Engineer: This nanobody covers a helical surface of the ATP-dependent Clp protease proteolytic subunit from Polynucleobacter, where hydrophobic side chains lie among charged ones.

The target sequence is: MRVSGQIDEDLDNKFNELLSIFEKKNCRKISLYLNSYGGQLFYGVKIGETVRKKNIETFMTDNCDSACGYIFIGGIKRNIKKYRTMGFHQTSVDDGRCITKKTSVDLIDRKIIEFGNSYVRMMLGDKSSKKWISYEDMTNCNNMLHVSSSELLKDGIVDNVFD

The starting binder is: QVQLQESGGGLVQAGGSLRLSCAASGQTDSIKGTGWFRQAPGKEREFVALIRSFLNTTYYADSVQGRFTISRDNAETTVYLQMNSLKPEDTAVYYCAAAKWWFANSADEYDYWGQGTQVTVSS

Backbone model:
């Protein structure tokens, strides 16, 4: 099962349609291959929750940055191809504003940040989620931090590096 | 452990309105979404509406969109279902339910259930 492009409502609809087809065929194991530069956090978490509920393994064979990473960590096993990186930047809201914990005084912006952080803690646990959150805090919305497959494995953000 | 208590059901004429309440008690910190389901006699339980802890975002079944409104008391753990323009086909037992997922629209995704409250819409 392959998912690519901007993470939005249309991608969510396509994902659920494909998933329904696989479930009707009684597939015992579903693997999700991701190729995306990101999109909306809301749909990243929505798809990610479905991935976790359906016991889906996630694979990064291509790019998986920003909101794509939120889908990826929903996987019950998280696999990255050797020499690939995951890109991190600070959360942006649906209207395109860049928000940070350190600069935001808006209660809504803080709730959006906590929504993402709460999801990451749920998927990765306390130790690995602190690493994830620290990577997001090192950047802003306009600059992306790329983290190597070997570092992600060391952090517990990915479970397996493959060729 | 979470306990859910519905109230506000009853008999109303078609075109009328009712407001259901769902009070949550216990260890509610893990609840990400609270929703309403309904079950008419001889039919399967169906999803009605969901409100999420994330910015009180909502989701509605097509059959109630534009007529029903789900909301939350920000100071308390009470969720409301305002039902307007009621039709005889809205007659059912309405159940409050809570999930540890933000995005839950099927009954098996909900961890906690109330006992139900009857809504009867007469023609």
């Amino acid at each position: 099962m392959r998912v690519s492009g901007q993470i939005d409502e249309d991608l969510d609809n396509k994902f659920n349609e494909l998933l329904s087809i696989f479930e009707k065929k009684n597939c015992r194991k579903i693997s999700l291959y991701l190729n995306s530069y990101g999109g909306q956090l809301f749909y990243g978490v929505k798809i990610g929750e479905t991935v976790r509920k359906k016991n889906i393994e996630t694979f990064m064979t291509d790019n998986c940055d920003s909101a794509c990473g939120y889908i990826f960590i929903g996987g019950i096993k998280r696999n990255i191809k050797k020499y690939r990186t995951m890109g991190f930047h600070q959360t942006s809201v649906d209207d395109g504003r860049c928000i940070t914990k350190k600069t935001s005084v808006d209660l809504i912006d803080r709730k959006i940040i906590e929504f993402g952080n709460s999801y990451v803690r749920m998927m990765l646990g306390d130790k690995s989620s602190k690493k994830w959150i620290s990577y997001e805090d090192m950047t802003n919305c306009n600059n992306m931090l790329h983290v190597s497959s070997s570092e992600l494995l060391k952090d517990g953000i990915v479970d397996n590096v493959f060729d | 452990q979470v306990q859910l208590q519905e109230s506000g059901g009853g008999l109303v004429q078609a075109g009328g309105s009712l407001r259901l309440s769902c009070a949550a008690s216990g260890q509610t910190d893990s609840i990400k979404g609270t929703g309403w389901f309904r079950q008419a006699p001889g039919k399967e339980r169906e999803f009605v509406a969901l409100i999420r802890s994330f910015l009180n975002t909502t989701y509605y079944a097509d059959s109630v969109q534009g007529r029903f409104t789900i909301s939350r008391d920000n100071a308390e753990t009470t969720v409301y279902l305002q039902m307007n323009s009621l039709k005889p086909e809205d007659t059912a037992v309405y159940y409050c339910a809570a999930a540890k997922w933000w995005f839950a629209n099927s009954a098996d995704e909900y961890d906690y259930w109330g006992q139900g409250t009857q809504v009867t819409v007469s023609s």

Numbering is sequential along each chain. How do they meet?

Analyst: All structures and binding effects here are computed, not measured. In the binder's CDR2, F54 rests against target F42, I112 and F115. In CDR3, W101, W102 and F103 gather around target E49, and E109 forms a salt bridge with target K53. Each variant is compared with its parent, the best design so far.

Engineer: What happens to binding with the replacement F54G?

Analyst: It probably deteriorates sharply, with no reliable bound arrangement. Glycine removes the ring that covers target F42, I112 and F115, and may also loosen the loop.

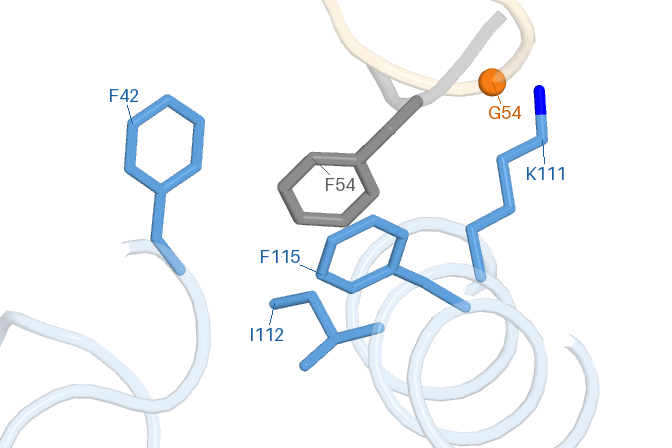
F54G overlaid on the parent's pose, with the old side chain gray, the new residue orange, and target F42, I112 and F115 blue. Here and below, any dashes link polar atoms that lie close in one sampled model; some don't hold up in repeat predictions, and the text doesn't count them.

Engineer: Does K32E in CDR1, together with F54Y, enhance affinity?

Analyst: No, predicted affinity is greatly diminished, and the binder cannot be placed confidently. One replacement reverses a charge near target S118, and the other adds a hydroxyl at a hydrophobic contact. Either could be responsible.

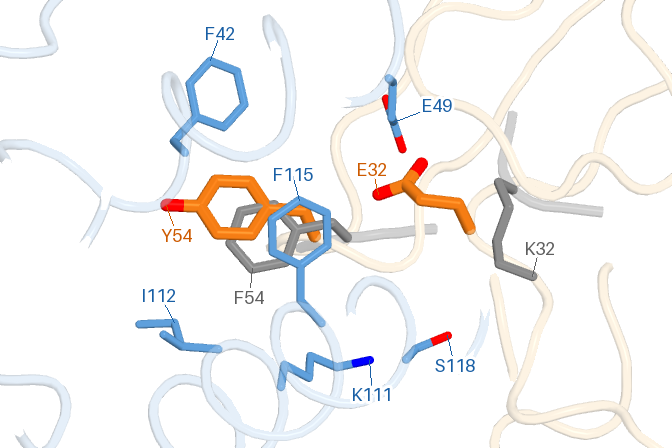
K32E and F54Y, with target F42, I112, F115 and S118.

Engineer: Does the F54I and F103L variant bind more tightly?

Analyst: No, far less tightly in the prediction, with no dependable pose. In the parent, F103 lies against target F42, V45, K46 and F115. Both replacements stay hydrophobic, but together they may fill too little of the space the rings leave.

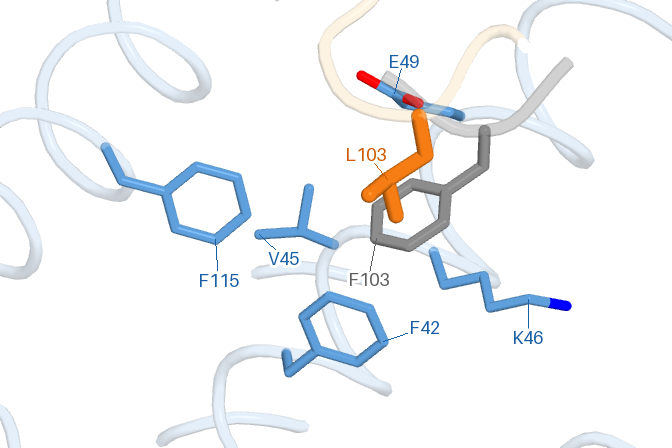
F103L, with target F42, V45, K46 and F115.

Engineer: Is W102Y an upgrade?

Analyst: No, it's a predicted sideways move, so the parent stays. Tyrosine loses the contact with target S118 but keeps the packing against E49 and F115 and the backbone hydrogen bond to E49. A smaller aromatic ring seems sufficient.

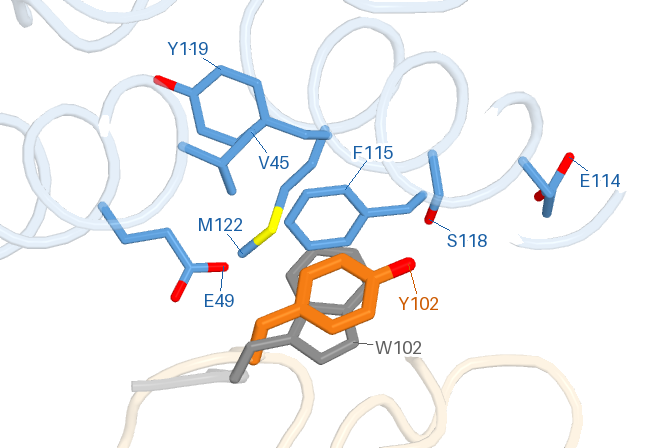
W102Y, with target E49, F115 and S118.

Engineer: Is the W102D variant a stronger or weaker binder?

Analyst: Weaker, as modelled. The backbone hydrogen bond and the contact with target F115 survive, but aspartate puts a negative charge beside target E49. Repulsion and the lost ring plausibly both cost something.

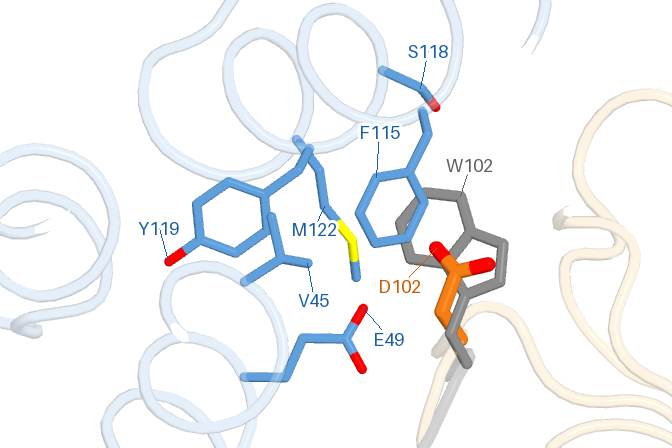
W102D, with target E49, F115 and S118.

Engineer: Would W102D with A104G, also in CDR3, bind any differently from the parent?

Analyst: Yes, much more weakly by prediction, without a settled pose. Binder A104 only grazes target K53, yet the pair fares worse than W102D alone. Glycine may add flexibility to an already compromised loop.

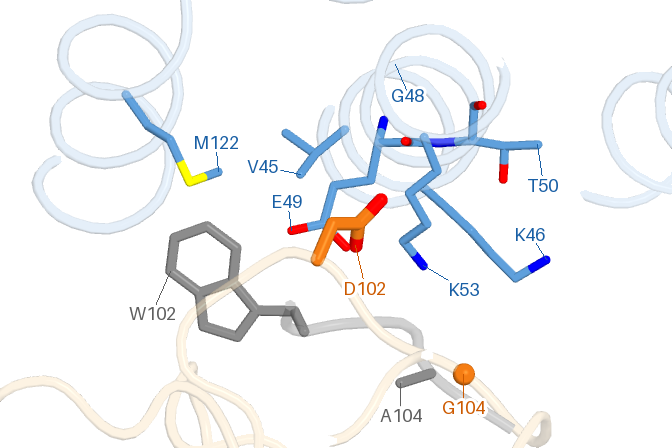
W102D and A104G overlaid on the parent's pose, with target V45, E49 and K53.

Engineer: What happens when the binder carries F103D?

Analyst: Binding probably deteriorates severely, and no credible complex emerges. A carboxylate is presumably a poor substitute for a ring among target F42, V45 and F115, especially with E49 nearby.

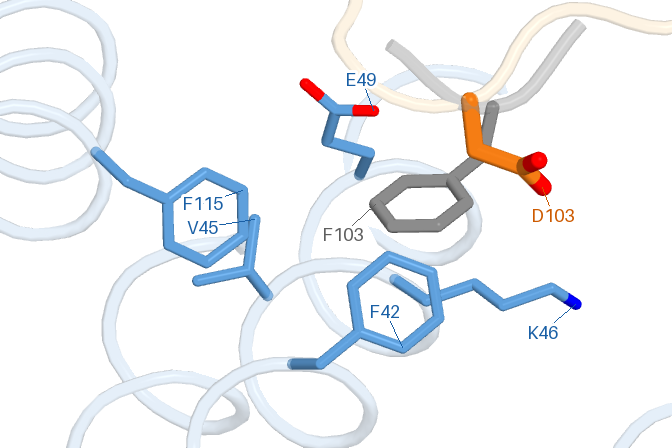
F103D, with target F42, V45, E49 and F115.

Engineer: Does K32R show enhanced affinity?

Analyst: Yes, computed affinity is enhanced, and this becomes the parent. Where lysine merely brushes target S118, arginine hydrogen-bonds to it and lies against M122. Its longer reach and extra hydrogen-bond donors likely help. Binder W102 also gains contact with target V45.

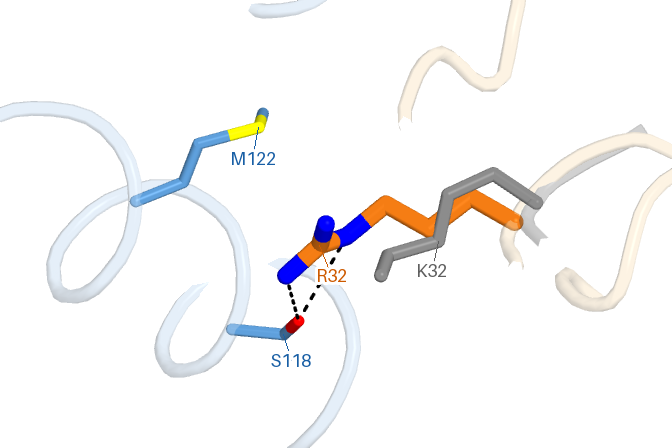
K32R, with target S118 and M122.

Engineer: Does adding F54L make it bind more tightly?

Analyst: No, it is expected to bind less tightly. Leucine keeps target F115 and picks up K111 but lets go of F42 and I112. Although binder F103 gains packing against target F115, R32 loses target M122, and W102 loses target V45 and Y119. The change of shape appears to disturb the other loops.

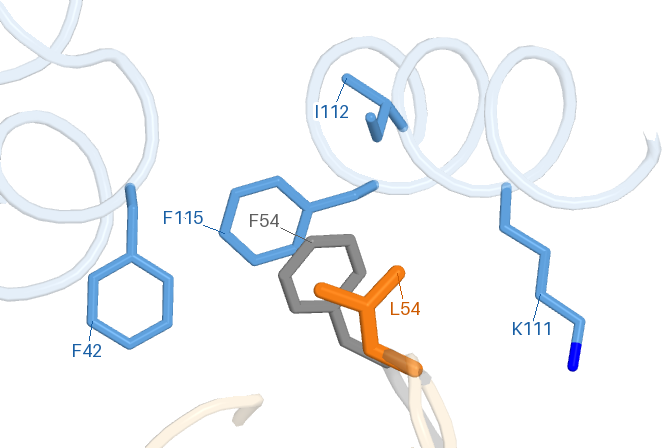
F54L, with target F42, K111, I112 and F115.

Engineer: Is D29S in CDR1, combined with W102F, an upgrade?

Analyst: No, the prediction is a sideways move, and neither is kept. Binder position 29 has no lasting target contact before or after. F102 loses target V45 but retains the backbone bond and the packing against E49, F115, S118 and Y119, again suggesting that a smaller ring suffices.

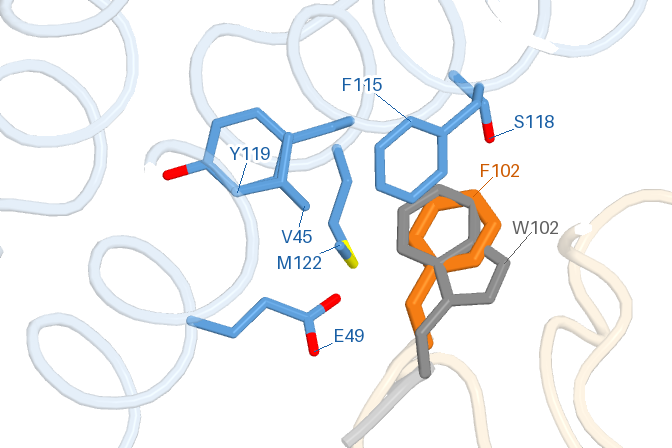
W102F, with target V45, E49, F115, S118 and Y119.

Engineer: Is D29S with F54I stronger or weaker than the parent?

Analyst: Weaker, by prediction. Binder S29 still makes no steady contact, while I54 keeps target F115 but loses F42 and I112. That lost packing is the likelier cause, though the replacements are not separated.

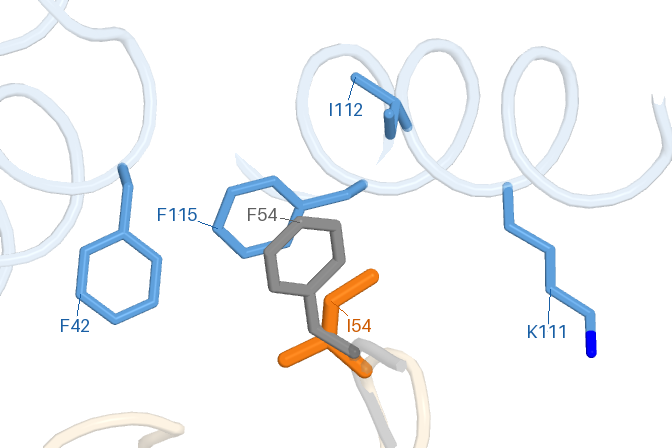
F54I, with target F42, I112 and F115.

Engineer: Would F54I with W102F bind any differently?

Analyst: Yes, much more strongly in the prediction, and both join R32 in the new parent. I54 trades target F42 and I112 for K111 and E114, keeping F115. F102 holds target F115, S118 and the backbone bond to E49, while shedding its other packing. Binder L55 gains target I112 and F115, and binder K100 gains target M122.

Neither replacement helps when paired with D29S, so the benefit seems to lie in the combination. Shrinking both side chains around target F115 may let the loops settle differently.

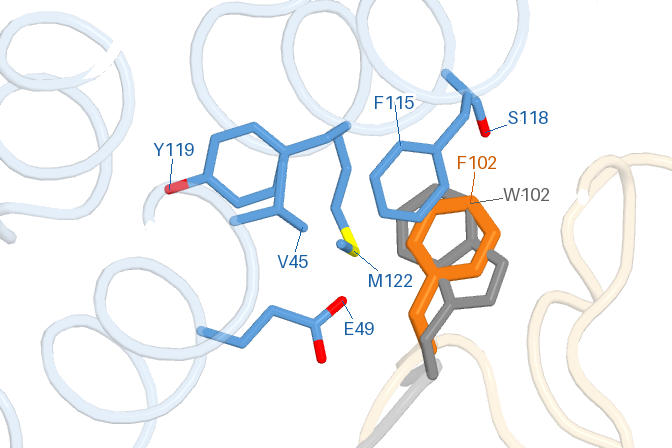
W102F, with target E49, F115 and S118.

Engineer: What happens with R52Y in the binder's CDR2?

Analyst: Binding probably deteriorates substantially. Tyrosine packs against target F42, which arginine scarcely reaches, so the contacts do not explain the loss.

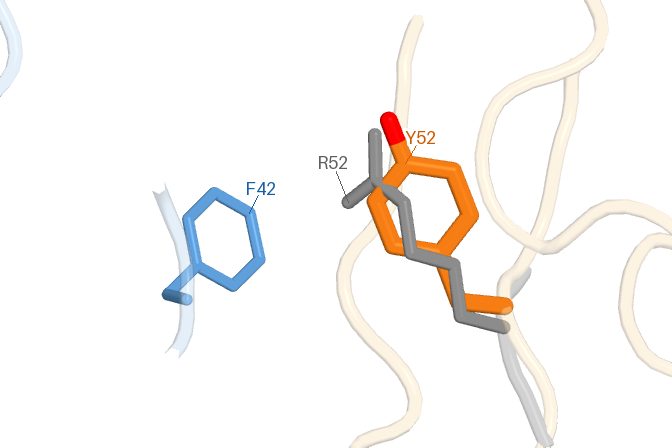
Binder R52Y, with target F42.

Engineer: Do L55Y in CDR2 and F103W enhance affinity?

Analyst: No, modelled affinity is greatly diminished. Y55 keeps target I112 but loses K111 and F115, while W103 preserves the old contacts and adds packing against target E49. Binder I54 also loses target E114, and F102 trades packing on target S118 for E49. The larger rings may disrupt the fit, but neither can be blamed alone.

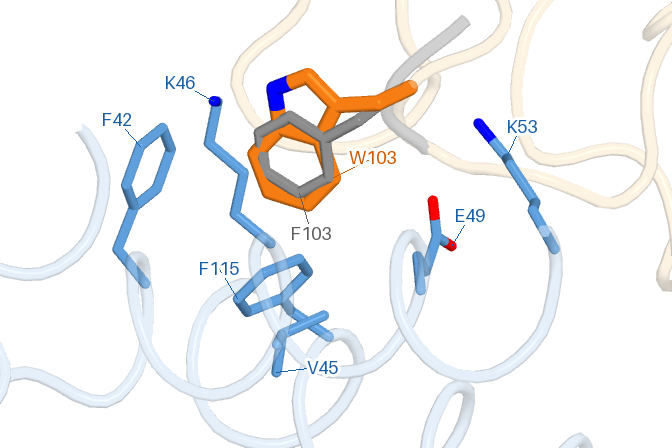
F103W, with target F42, V45, K46, E49 and F115.

Engineer: Does the L55D variant bind more tightly?

Analyst: No, far less tightly, as computed. Leucine touches target K111, I112 and F115, whereas aspartate holds no stable contact, even with the positive K111. Binder K100 also loses target M122. This spot apparently needs nonpolar packing.

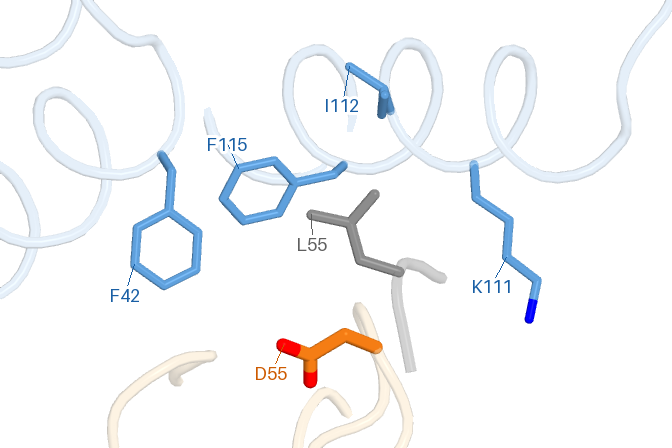
L55D, with target K111, I112 and F115.

Engineer: Is F103L with A104L an upgrade?

Analyst: No, it's a large predicted downgrade, leaving the binder's placement uncertain. It removes the ring against target F42, V45, K46 and F115 and adds bulk near K53. Either change could unseat CDR3.

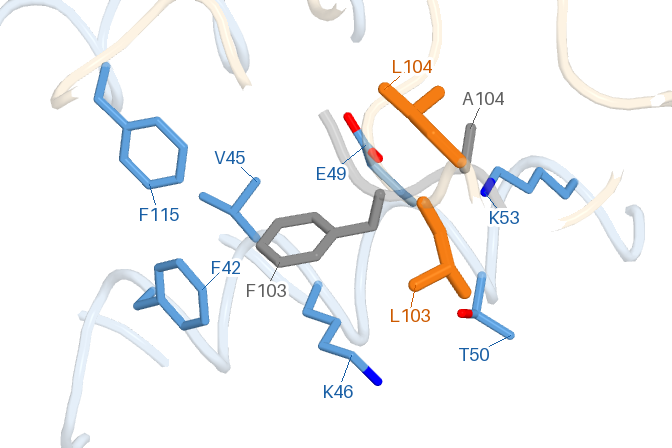
F103L and A104L, with target F42, V45, K53 and F115.

Engineer: Which design is best overall?

Analyst: The one carrying K32R, F54I and W102F, which has a confidently modelled interface and is predicted to bind far better than the start.

Its sequence is: QVQLQESGGGLVQAGGSLRLSCAASGQTDSIRGTGWFRQAPGKEREFVALIRSILNTTYYADSVQGRFTISRDNAETTVYLQMNSLKPEDTAVYYCAAAKWFFANSADEYDYWGQGTQVTVSS

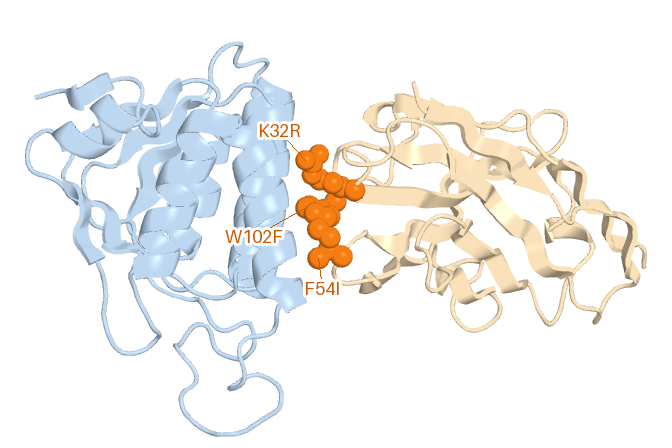
The final complex, with the target pale blue, the binder pale orange, and the K32R, F54I and W102F side chains as orange spheres.

Engineer: What does this target want from a binder?

Analyst: The predictions favor closely fitted hydrophobic side chains around target F115: leucine at binder position 55, phenylalanine at 103, and isoleucine at 54 paired with phenylalanine at 102. With tryptophan at 102, phenylalanine remains the best of the residues tried at 54.

Polar contacts surround that core. Arginine is favored at binder position 32, reaching target S118 and M122. The best design also retains the CDR3 backbone bonds to target E49 and K53, along with binder W101's packing and E109's salt bridge, although those two residues are never varied.

The predictions disfavor aspartate at binder positions 55, 102 and 103, glycine at 54 and tyrosine at 52, and every variant that replaces F103 fares much worse. They also favor judging replacements that share a target surface together, since one that disappoints in one pairing can help in another.